The target is cytochrome c from Pigmentiphaga.

Target sequence: MMFKPLIALFALAIPYAAQAQESGASLYQKNCLACHQAKGQGIPGAFPALAGSAFVAGDRTELLATILKGRGGMPAFAGSMNDEQIAAVATYLRDDWNGKAGPVQSAQVAAVRKGGNAVQYSQSQARPNN

Starting minibinder: PHSREEQIEILEGIADQYVGLMRMEIDILLYRNDLSGKERAEKFAALVIIAESYGETKEEIKALQ

Predicted structure:
Amino acid sequence: MMFKPLIALFALAIPYAAQAQESGASLYQKNCLACHQAKGQGIPGAFPALAGSAFVAGDRTELLATILKGRGGMPAFAGSMNDEQIAAVATYLRDDWNGKAGPVQSAQVAAVRKGGNAVQYSQSQARPNN
Amino acid sequence: PHSREEQIEILEGIADQYVGLMRMEIDILLYRNDLSGKERAEKFAALVIIAESYGETKEEIKALQ
């Protein structure tokens, strides 16, 4: 009679530590604050205010295109920030300094990044062949 | 030695000089089409340093008020 010992495999479920997404405030401090200043007030004559800004509070597509592609002396961030990071900083600008103008979702960033100009981002209306 | 009000006036003049420098650098970035990507990055890095100095100057003014 030969019994093979049952080797209990301890599956160490290493918890996949969810990498905490950096906050919109922290991303602003690292990428935007030097020019647009600590309270988003800008520098008159050099950098526009982001606090109290109809542009920031307005069309999400135009805001996101500006962040992704840059404008004049402002660099493009498409290569240095991912969609979740751009969504987080854009949400921070809109909610904290612009009267809760509403969040930006990473899917909206992705649509602007992919198409250059998001023709119409609606849920479930993605083109079938994309 | 300068009074607090004179110190604020001097610092505001320095802040205005930083704005002038930033506008010059911004105009170069806007109107020069012949800069390489590296040259544009270097000029933007200089612009960031000037903006940081402006911010520090404004904080110093606030501390005197």

All structures here are computed, so every effect on binding is a prediction rather than a measurement.

Step 1 makes F44L+Y54H in the binder's second helix, where Phe44 rests on target Pro75 and Tyr54 lies against target Gln37 and Ile43. The pair is computed to be unfavorable, and the starting design remains the current lead. The variant has no reliable placement on the target. Both side chains shrink, so lost packing is plausible, but neither mutation can be blamed alone.

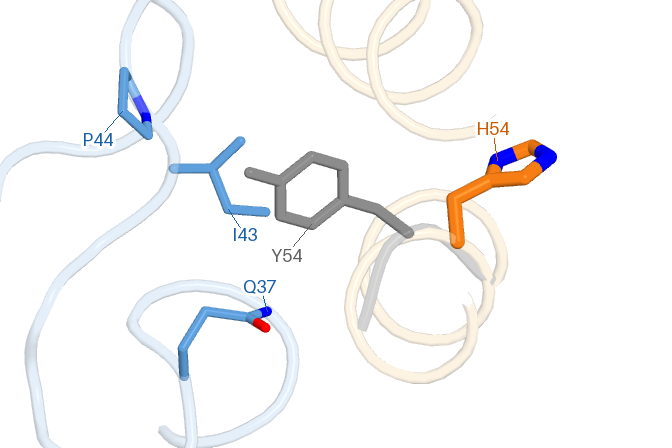
Y54H near target Gln37, Ile43 and Pro44, with the variant laid onto the earlier pose, the old side chain gray, the new one orange and target residues blue. Dashes in these pictures mark polar contacts in a single prediction; a bond that most other predictions lack is treated as absent in the text.

Step 2, L29F+L47A, changes both helices: binder Leu29 touches target Gly73, and binder Leu47 meets target Phe47. Relative to the current lead, the result is computed to be unfavorable. No clear binding mode emerges. Alanine may leave the target's aromatic ring uncovered, or phenylalanine may crowd the glycine loop; this step cannot separate the two.

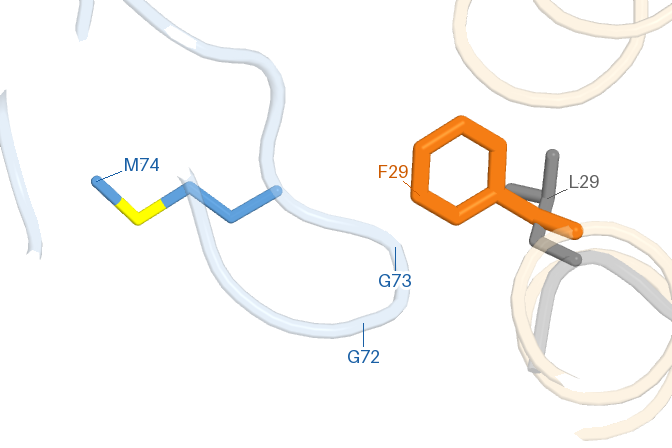
L29F, overlaid on the earlier pose, beside target Gly72, Gly73 and Met74.

Step 3 is I26V, at a first-helix isoleucine that sits against target Ala46 and Phe47. Removing this one carbon is computed to be unfavorable. The new contacts are uncertain, but valine probably falls short of a nonpolar patch that isoleucine reaches.

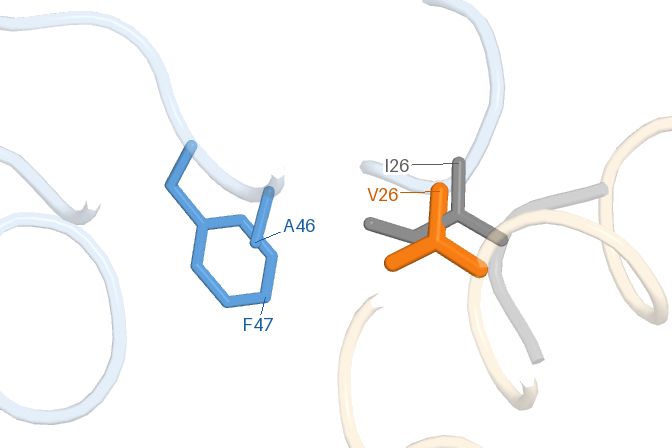
I26V beside target Ala46 and Phe47.

Step 4 tries F44W, replacing the binder ring that rests on target Pro75. The effect is computed to be about neutral, and the current lead keeps Phe44. Tryptophan spreads across target Gly73, Met74 and Pro75. There is evidently room for a larger aromatic group, though covering more surface need not improve predicted binding.

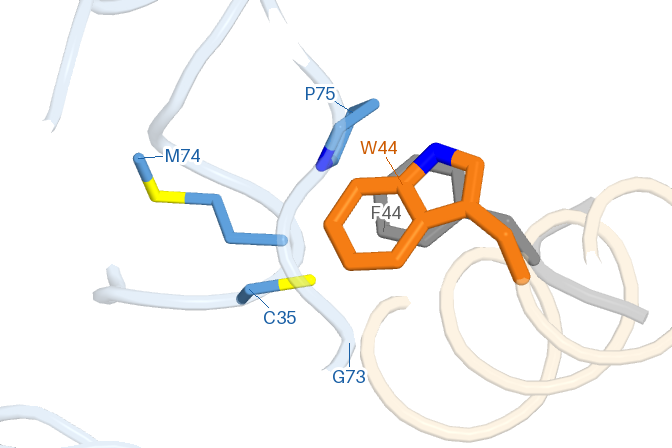
F44W with target Cys35, Gly73, Met74 and Pro75.

In step 5, A51G removes the methyl group with which binder Ala51 touches target Cys35. This mutation is computed to be unfavorable, and the binder's position becomes uncertain. Glycine may cost twice, giving up a small nonpolar contact and loosening the helix through its flexible backbone.

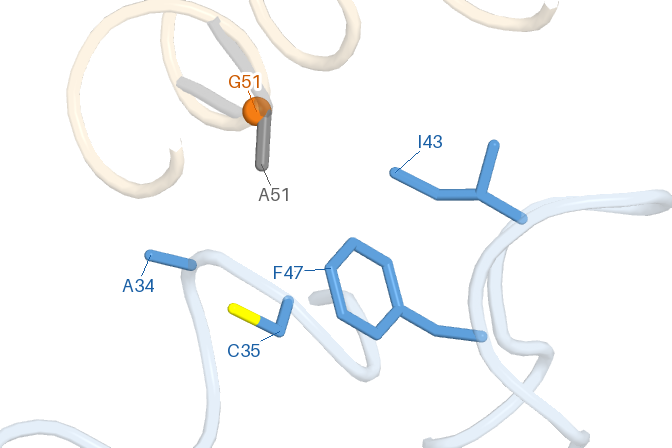
A51G, superimposed on the earlier pose, among target Ala34, Cys35, Ile43 and Phe47.

Step 6 introduces E52P next door, where binder Glu52 lies against target Ala34. Proline here is computed to be unfavorable. No dependable complex is obtained. Proline lacks the backbone NH needed for helical hydrogen bonding, so distortion of the second helix is a likely cause.

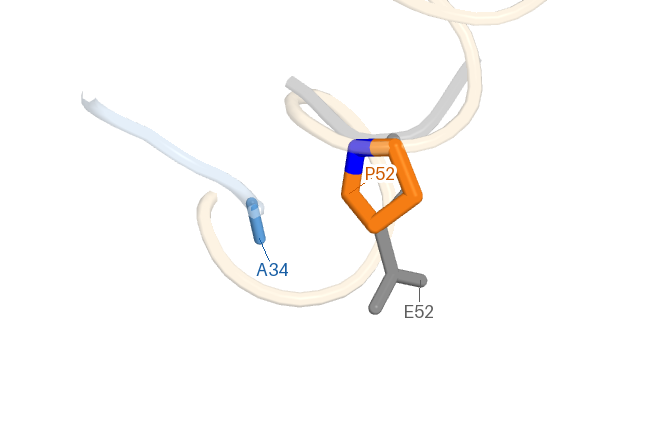
E52P, overlaid on the earlier pose, next to target Ala34.

Step 7, I26F, returns to the binder isoleucine on target Ala46 and Phe47. The substitution is computed to be unfavorable and leaves the docking unresolved. With both smaller valine and larger phenylalanine faring worse, the site seems to select for shape as well as hydrophobicity.

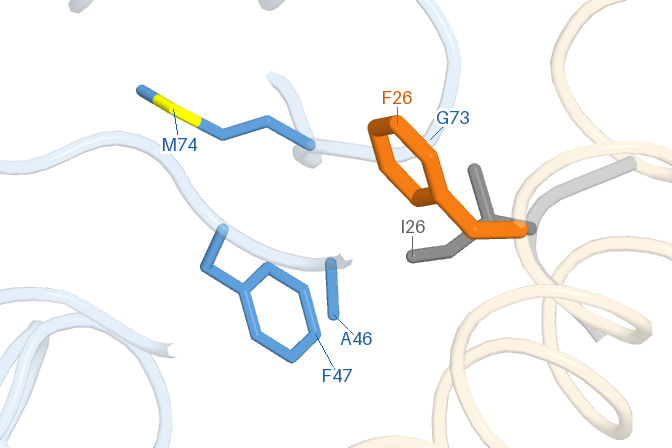
I26F with target Ala46, Phe47, Gly73 and Met74.

Step 8 makes E52N, again at the binder glutamate touching target Ala34. It is computed to be favorable, and the variant becomes the current lead. Asn52 only grazes Ala34, while binder Ala51 gains contact with that target residue. A shorter, uncharged side chain may let the helix settle more closely, without the backbone strain expected from proline.

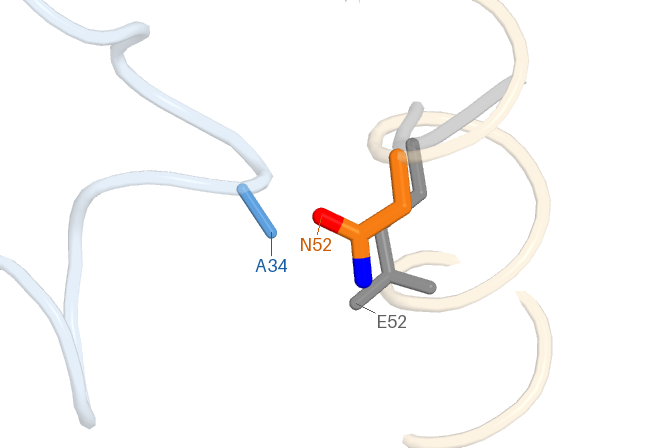
E52N beside target Ala34.

Step 9 combines R23Q+A51Y. Binder Arg23 lies against target Gly45 and hydrogen bonds to its backbone, while binder Ala51 now touches target Ala34 and Cys35. Together the mutations are computed to be strongly unfavorable. The variant cannot be placed with confidence. Tyrosine may be far too large for the alanine's space, and glutamine may not reach the target backbone, but their shares of the loss are unknown.

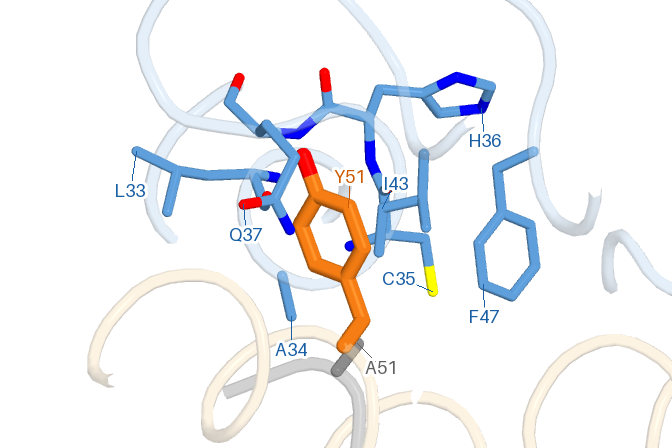
A51Y, laid onto the earlier pose, with target Leu33 through Gln37, Ile43 and Phe47.

Step 10 is Y54R, at the binder tyrosine that covers target Gln37 and Ile43. This single change is computed to be unfavorable by a wide margin, with no trustworthy bound arrangement. A flexible, charged chain is probably a poor substitute for a broad ring against isoleucine. The earlier histidine variant fits that reading, although it carried a second mutation.

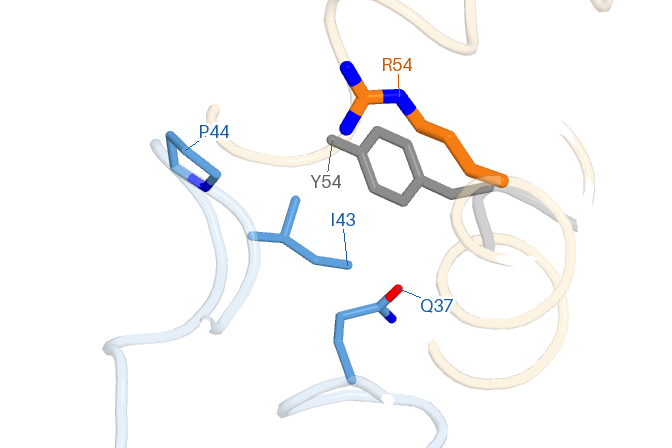
Y54R, overlaid on the earlier pose, near target Gln37, Ile43 and Pro44.

Step 11 makes R40S in the binder's second helix, where Arg40 has no persistent contact with the target. Serine is computed to be unfavorable, and the modeled complex becomes unreliable. Contacts do not explain this; serine's weaker preference for helices is one possibility.

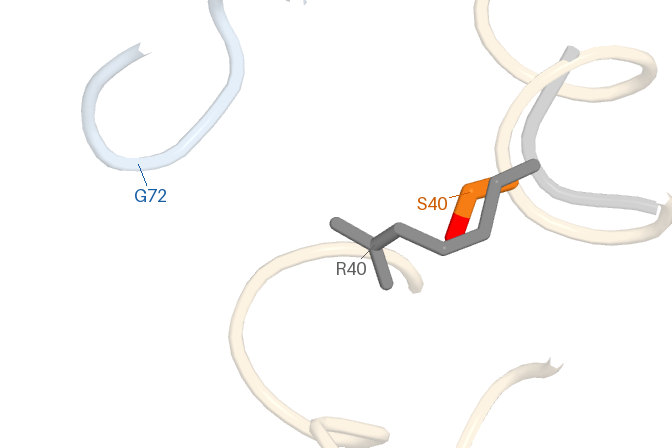
R40S with target Gly72.

In step 12, L30V alters the first-helix leucine that leans on target Gly72. The exchange is computed to be essentially neutral, so the current lead stands. Valine still reaches Gly72, which suggests that this contact depends little on exact side-chain shape.

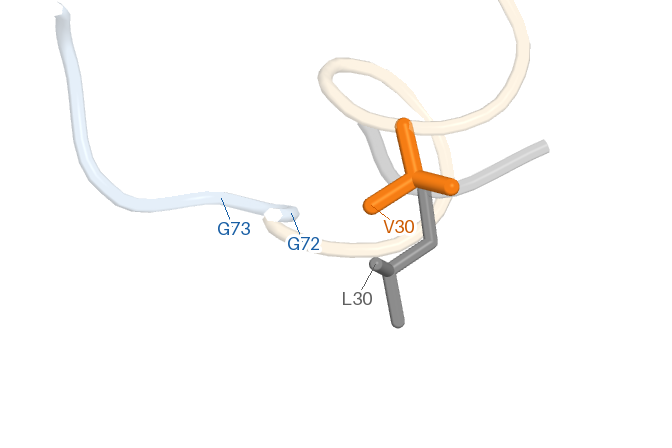
L30V beside target Gly72 and Gly73.

Step 13 introduces I28E at a first-helix position with no steady target contact. The mutation is computed to be favorable and joins E52N in the current lead. Glu28 also stays off the target, but binder Ile26 and Leu47 both gain contact with target Gly73. The benefit appears indirect, perhaps through a small shift in how the helices sit.

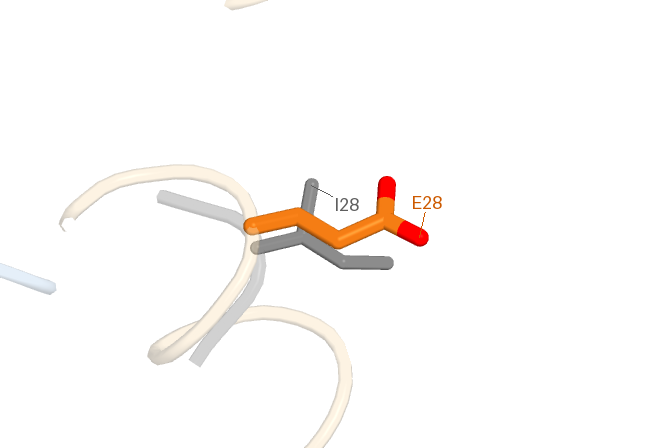
I28E on the binder, with no target residue near enough to be drawn.

Step 14 pairs R4K+N52Q. Binder Arg4 makes no lasting target contact, and binder Asn52 just brushes target Ala34. The combination is computed to be unfavorable and is dropped. Lys4 remains out of contact, while Gln52 rests on Ala34 as glutamate once did. This fits a preference for a shorter side chain at 52, though R4K could also contribute.

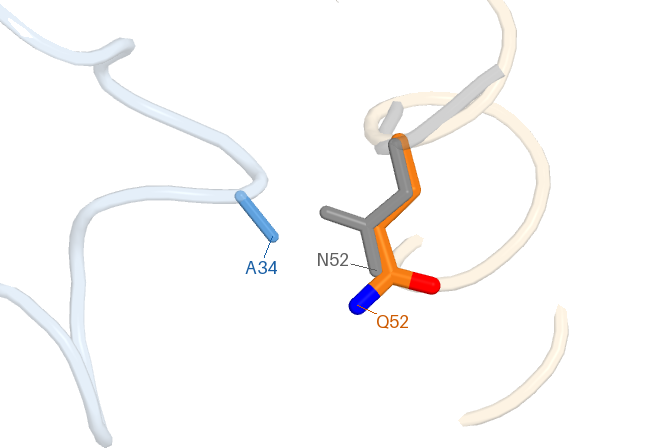
N52Q next to target Ala34.

Step 15, M22K, replaces a first-helix methionine nestled among target Ile43, Ala46 and Phe47. Lysine is computed to be highly unfavorable, and no convincing binding mode remains. The two side chains are similar in length, so the likely problem is the cost of burying a charge among nonpolar groups.

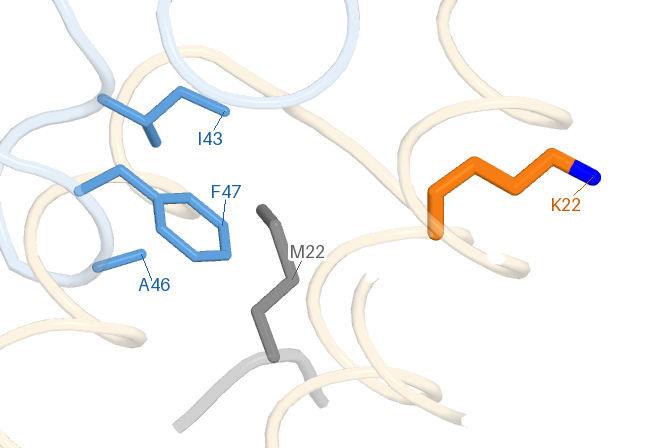
M22K, superimposed on the earlier pose, with target Ile43, Ala46 and Phe47.

Step 16 tries L30W at the binder leucine on target Gly72. The outcome is computed to be roughly unchanged, and tryptophan is not carried forward. It touches target Arg71, Gly72, Arg127 and Pro128. As with F44W, a wider footprint brings no predicted gain, perhaps because these added contacts are peripheral and loosely held.

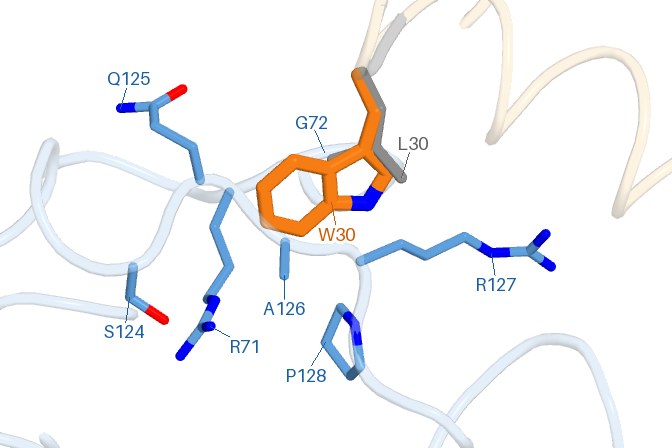
L30W, with the old binder laid onto the new pose, near target Arg71, Gly72 and Ser124 through Pro128.

Step 17 makes L30R+G55T. Binder Leu30 contacts target Gly72, and binder Gly55 scarcely reaches target Gln37. This pair is computed to be favorable, and both mutations enter the current lead. Arg30 keeps the Gly72 contact, Thr55 hydrogen bonds to Gln37, and binder Lys62 no longer sits close to the like-charged target Lys39. The new bond and reduced repulsion are plausible reasons, but neither mutation is tested alone.

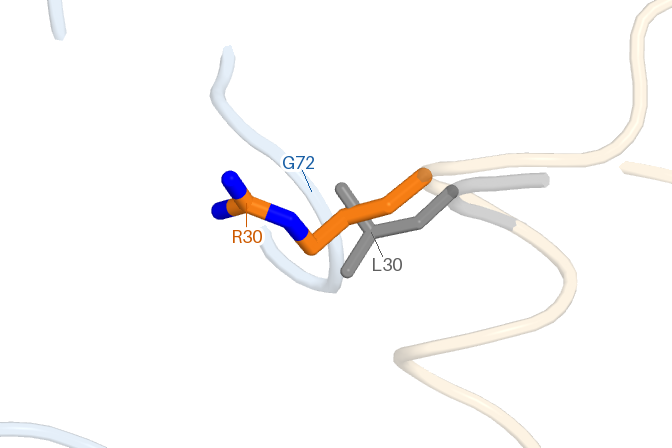
L30R beside target Gly72.

Step 18 is L29Q, at a binder leucine that now only skims target Gly72 and Gly73. Glutamine is computed to be unfavorable, so Leu29 stays. Gln29 skims the same glycines, but binder Ile26 loses target Gly73, and binder Phe44 loses target Gly73 and Met74. Leucine may help position its neighbors, a role that phenylalanine in step 2 could also have disturbed.

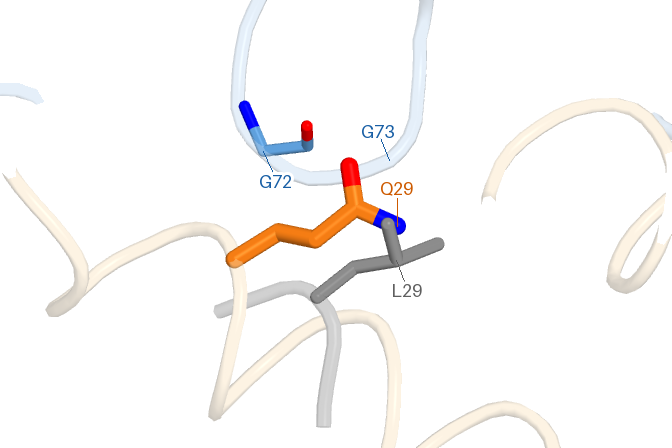
L29Q with target Gly72 and Gly73.

The best design is the one from step 17, carrying I28E+L30R+E52N+G55T. Its binding is computed to be far more favorable than that of the starting design, and its interface is predicted with confidence.

Final sequence: PHSREEQIEILEGIADQYVGLMRMEIDELRYRNDLSGKERAEKFAALVIIANSYTETKEEIKALQ

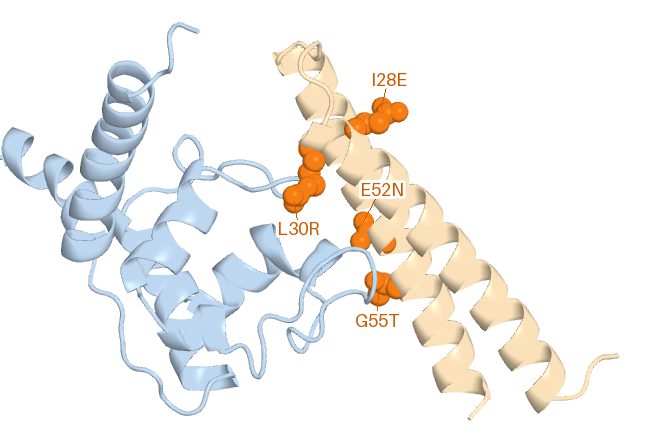
The whole final complex, with the target pale blue, the binder pale orange and the side chains that differ from the start as orange spheres.

The predictions favor a binder that lays closely fitted nonpolar side chains against the target's loops. Binder Met22, Ile26 and Leu47 surround target Phe47, with Met22 also reaching target Ile43 and Ala46, and the other two reaching target Gly73. Position 22 suits an uncharged, hydrophobic chain, and position 26 prefers isoleucine to valine or phenylalanine. An aromatic ring at binder position 44 covers target Gly73 through Pro75, tyrosine at 54 covers target Ile43, and alanine at 51 fits against target Cys35.

Around this core, binder Val19 and Arg23 rest on target Gly45. The models favor a short, neutral asparagine at binder position 52 and, as part of a pair with Arg30, a threonine at 55 that hydrogen bonds to target Gln37. Position 30 accepts varied side chains against target Gly72. Binder Glu28, Leu29 and Arg40 are worth keeping despite little or no direct contact. The predictions argue against positive charge at binder positions 22 and 54, glycine at 51, proline at 52 and probably a bulky residue at 51, and they give no reward for enlarging a side chain merely to touch more of the target.